# Designing a minibinder against NtpR

The target is the bacterial protein NtpR, or possibly one domain of it: MIKRMLDLDKPVLAVCRGIQILNIAMDGDMYQDIYTQIDRSLLQHSQNAPLGHGSHFVEVTADSLLHRLTGMDTLRVNSRHHQANRRVKAPLKTSGLASDMIIEAVESEAHRFVLGLQWHPENMLTSGDEASRQIYNGFIEACKSQS

The starting design is a 70-residue minibinder: QNFDLESANGVVIVDGDEDYDEEGIRSVFRLLVRLVKENGLPSMLLIIASGDLDEENFEVIEIRPEELLQ

The site on the target includes a strand running from V12 to V15, helical residues such as R17, I21 and E122, and a helix bearing Y136, F139, I140, C143 and K144. The binder's first strand pairs with the target strand, and its first helix lies against the helix bearing Y136.

None of these binders has been made or assayed, so all structures and binding effects are predictions. Each mutant is compared with the current lead, initially the starting design.

## 1. D19E

Problem: What does lengthening an acidic loop residue with D19E do?

Solution: Predicted affinity is about the same. D19 rests against target R80, whereas E19 hydrogen-bonds to target H82. One contact replaces another, and the lead stays.

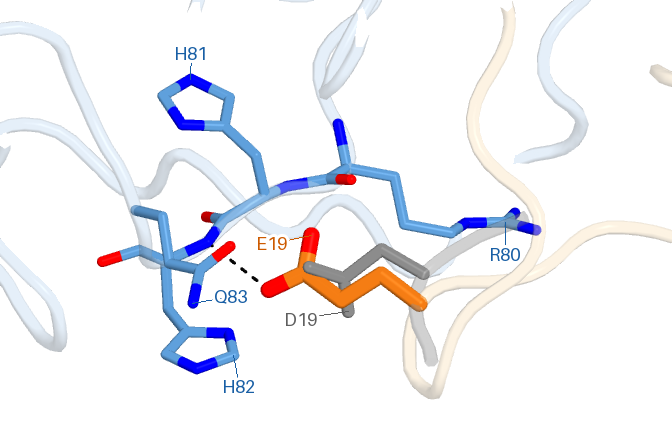
D19E beside target R80, H81, H82 and Q83, with the old side chain gray, the new one orange and the target's residues blue. Only one of the repeated predictions is pictured each time, with dashes for its possible hydrogen bonds; the text follows the consensus of the predictions, so the two can differ.

## 2. Y20E

Problem: How does Y20E, an acid in place of an aromatic loop residue, fare?

Solution: Computed binding holds level. Y20 touches target H120 and hydrogen-bonds to target E122, while E20 forms a salt bridge with target R80. Contacts also shift elsewhere, and the gains and losses seem to cancel.

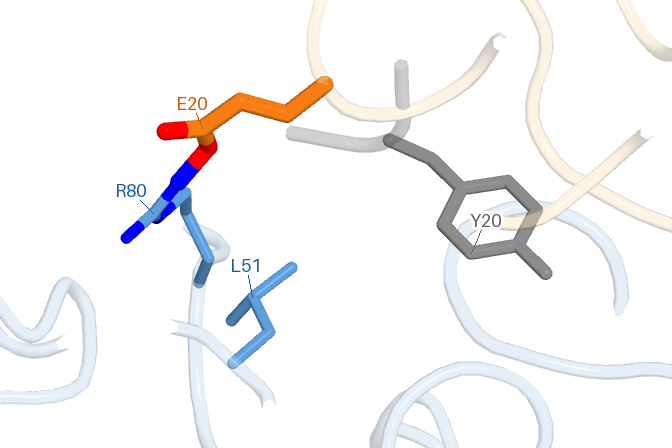
Y20E with target L51 and R80, the old binder overlaid on the new pose.

## 3. E18A

Problem: Does trimming a charge from the same loop with E18A matter?

Solution: The modelled interaction is essentially unchanged. Neither side chain keeps a steady hold on the target, so there is probably little to lose.

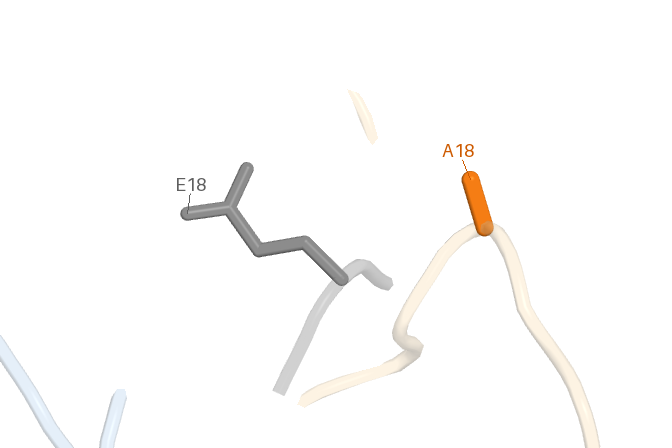
E18A, with the old binder overlaid on the new pose and no target residue close enough to draw.

## 4. V28H

Problem: What follows from V28H in the binder's first helix?

Solution: The modelled interaction gets stronger. V28 touches only target E122. H28 keeps that contact, reaches target V15 and hydrogen-bonds to target Y136, while binder L31 also meets E122. The larger ring plausibly fills space and supplies a polar partner for the tyrosine hydroxyl. This mutant becomes the current lead.

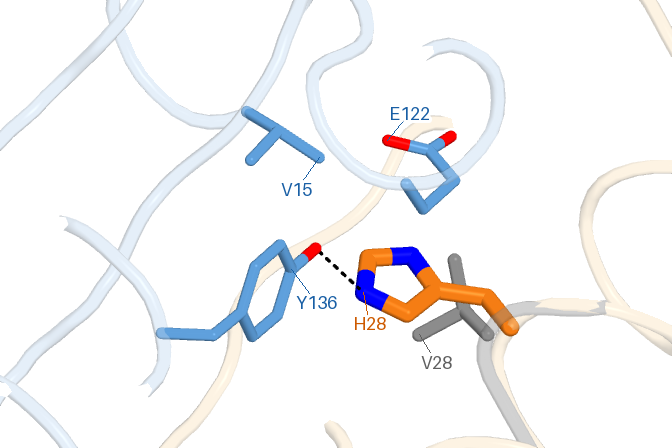
V28H among target V15, E122 and Y136.

## 5. N9D

Problem: What is the effect of N9D, just before the binder's first strand?

Solution: Computed binding goes down. N9 sits against target C143, but D9 only grazes target P11, C143 and Q146. The loosened contact may explain the decline, and N9 stays.

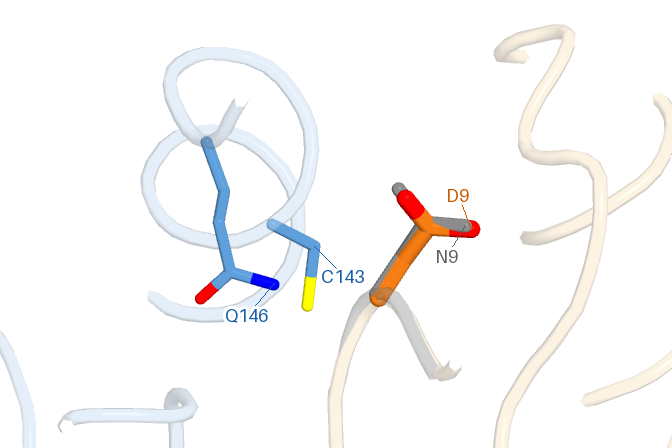
N9D near target C143 and Q146.

## 6. S27R

Problem: How does S27R, a long basic side chain on the first helix, affect binding?

Solution: Predicted affinity hardly moves. S27 has no lasting target contact, and R27 merely brushes target E122, N123 and T126. No salt bridge forms despite the nearby acid, and binder L31 loses touch with E122.

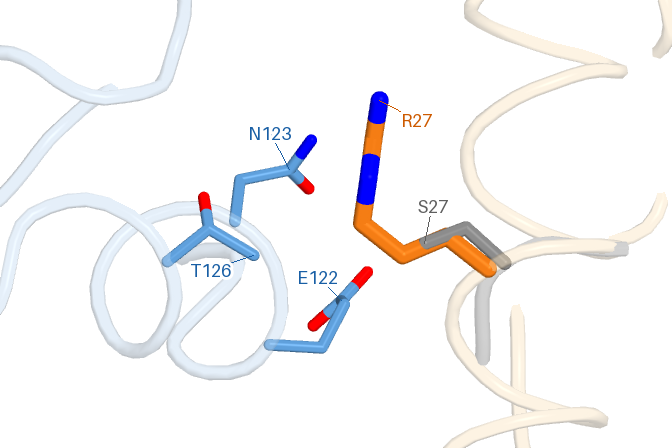
S27R near target E122, N123 and T126.

## 7. V60I

Problem: What does an extra carbon from V60I do in the third strand?

Solution: The substitution is computed to be neutral. Both side chains lean on target M1. A salt bridge appears between binder D15 and target R17 without evident benefit, and V60 is kept.

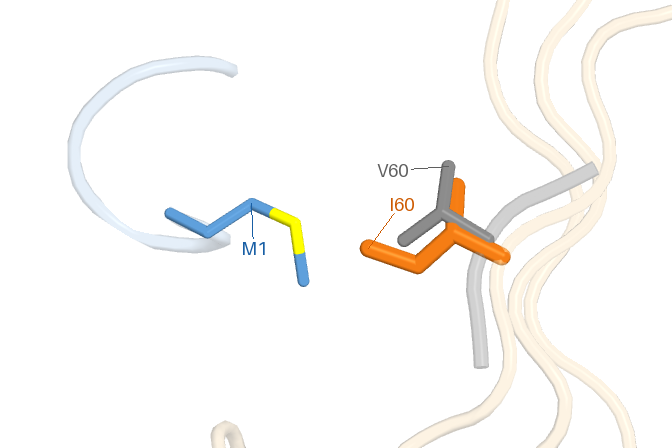
V60I beside target M1.

## 8. V14I

Problem: And the same enlargement in the first strand, V14I?

Solution: Computed binding stays about where it was. Both residues suit a strand and both touch target V15, so the added carbon finds no new partner.

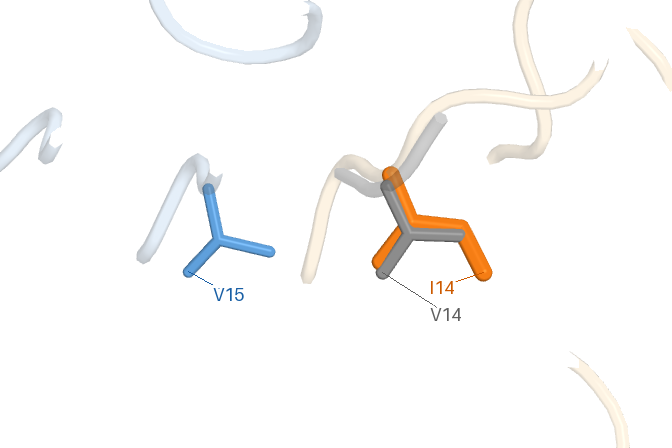
V14I beside target V15.

## 9. N9L

Problem: What happens when N9L makes position 9 hydrophobic?

Solution: Predicted affinity is lower. L9 touches target Q146 and hydrogen-bonds to it through the backbone, but gives up target C143. Both a charged and a nonpolar replacement now loosen that contact, suggesting that asparagine's particular fit matters. The lead keeps N9.

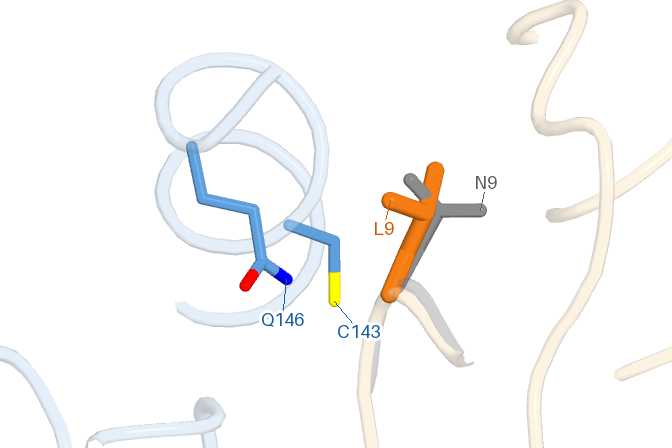
N9L near target C143 and Q146.

## 10. D15P

Problem: How does D15P, a proline at the end of the first strand, fare?

Solution: Computed binding goes up. D15 touches target C16 and R17, and P15 adds target V15 and H120. Binder Y20 also settles against target E122, and binder A49 gains a backbone hydrogen bond to R17. The compact, nonpolar ring probably fits more snugly and may steady the following loop. The current lead is now V28H/D15P.

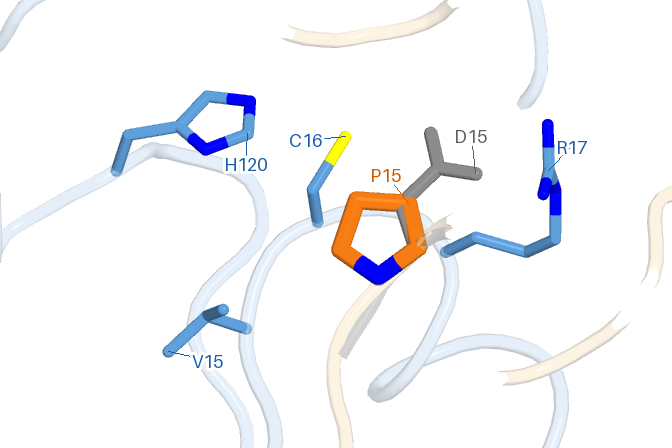
D15P among target V15, C16, R17 and H120.

## 11. N9D

Problem: What does N9D do with P15 in place?

Solution: The modelled interaction gets weaker. D9 makes a backbone hydrogen bond to target Q146 but loses target C143, as leucine did. Other contacts come and go, yet that recurring loss remains the likeliest explanation. N9 is retained.

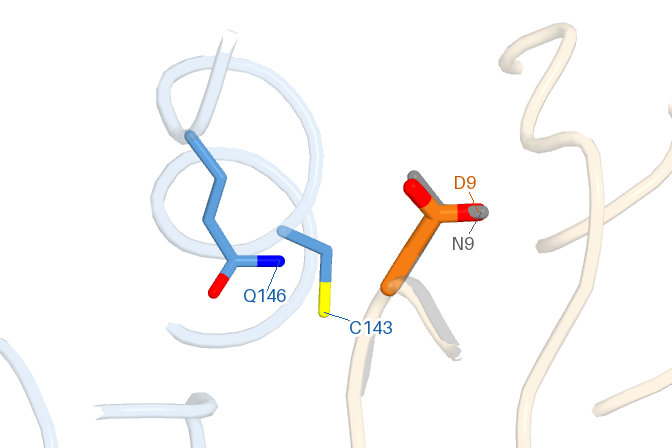
N9D in the P15 background, near target C143 and Q146.

## 12. M44I

Problem: What comes of exchanging hydrophobic residues with M44I in the second strand?

Solution: The substitution is computed to be unfavorable. Both residues touch target F139, and a few contacts are even gained elsewhere, so the contacts do not explain the result. Flexible methionine may simply fit better than branched isoleucine, and M44 stays.

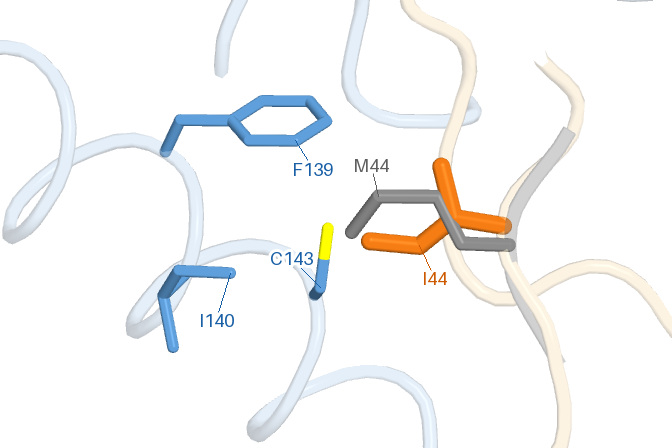
M44I near target F139, I140 and C143.

## 13. A49V

Problem: How does the second strand respond to the bulkier A49V?

Solution: Predicted affinity is much the same. V49 still touches target I21 and now leans on target R17, while the backbone hydrogen bond to R17 passes to binder G51. Binder Y20 loses some contact with target E122. This looks like an even trade, and the lead stands.

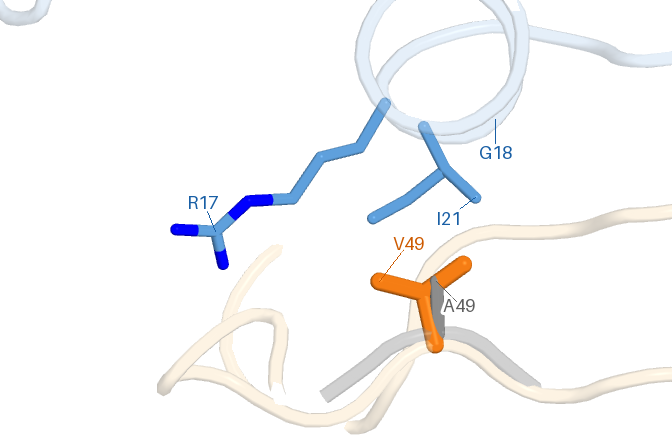
A49V beside target R17, G18 and I21.

## 14. L53Y

Problem: What does an aromatic ring from L53Y do in the loop after that strand?

Solution: Computed binding shows no clear change. Y53 keeps leucine's contacts with target R17, I21 and M30, adds target Q20 and I24, and hydrogen-bonds to target Q83. Binder P15 meanwhile loses target V15, which may offset the gains. L53 stays.

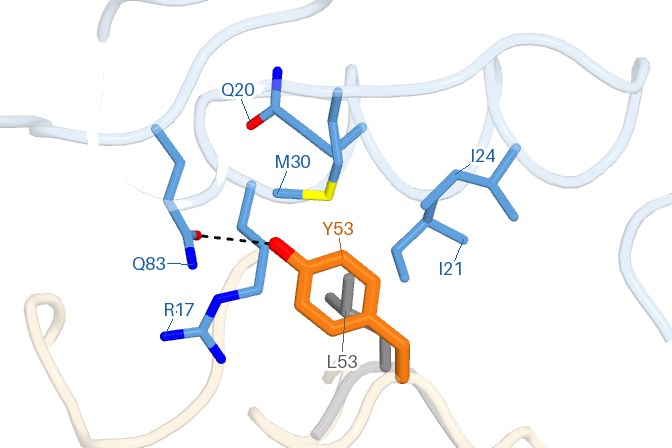
L53Y among target R17, Q20, I21, I24, M30 and Q83.

## 15. N39W

Problem: What is the effect of N39W at the end of the first helix?

Solution: The modelled interaction gets much weaker. N39 nestles against target I140 and K144, whereas W39 touches target E141 instead. Binder A49 also loses its hydrogen bond to target R17. The indole may be too large for asparagine's place, and the substitution is dropped.

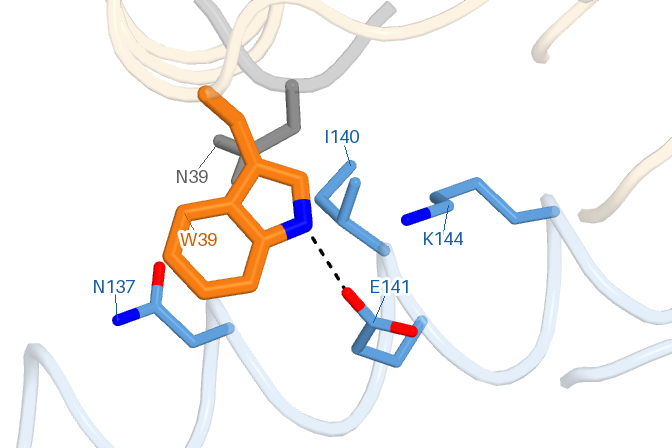
N39W near target N137, I140, E141 and K144, the old binder overlaid on the new pose.

## 16. L41K

Problem: What happens when L41K puts a charge in the loop after that helix?

Solution: Predicted affinity is far lower. L41 covers target C143 and K144, but K41 keeps only K144, placing like charges together. Binder P15, N39 and M44 lose target V15, K144 and F139 respectively, despite gains elsewhere. Repulsion and lost hydrophobic contact probably both contribute, and L41 stays.

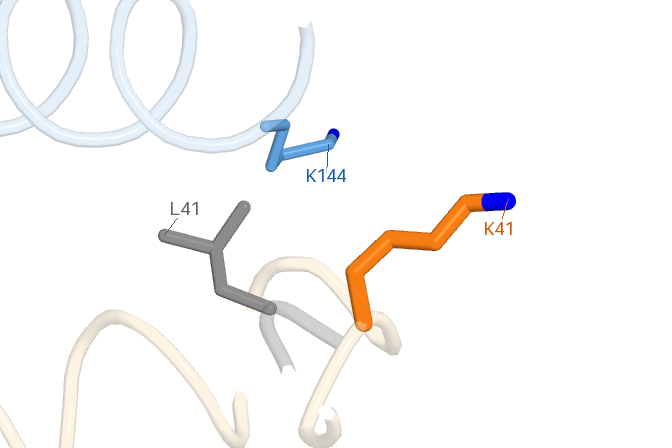
L41K beside target K144, the old binder overlaid on the new pose.

## The final design

The best design is V28H/D15P, with a confidently modelled interface and far stronger predicted binding than the start: QNFDLESANGVVIVPGDEDYDEEGIRSHFRLLVRLVKENGLPSMLLIIASGDLDEENFEVIEIRPEELLQ

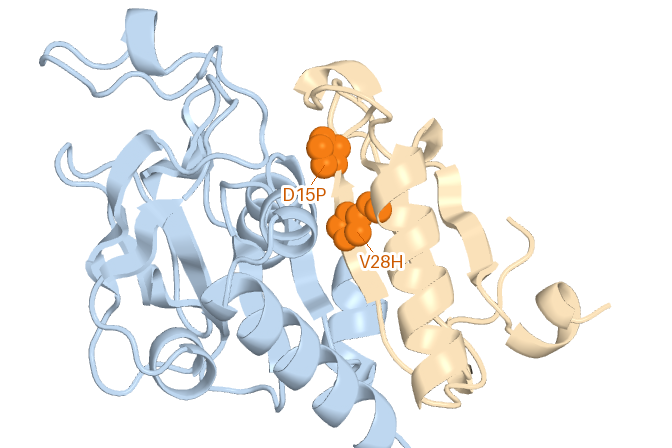
The final complex, with the target pale blue, the binder pale orange and the side chains that differ from the start as orange spheres.

## What this target wants

The predictions favor a binder whose V11 and I13 pair with the target's strand through backbone hydrogen bonds. Beside that pairing, they favor proline at binder position 15, against target V15, C16, R17 and H120. At binder position 28 they favor histidine, which reaches target V15 and hydrogen-bonds to target Y136.

The binder residues facing target F139 to K144 are the most sensitive. The predictions favor small, neutral N9 and N39, hydrophobic L41 and flexible M44. They argue against aspartate or leucine at 9, isoleucine at 44, and especially tryptophan at 39 or lysine at 41.

Binder positions 14, 49, 53 and 60 tolerate the larger side chains tried, and 18, 19, 20 and 27 tolerate changes in length or charge. None of these raises predicted affinity, even where it adds contacts.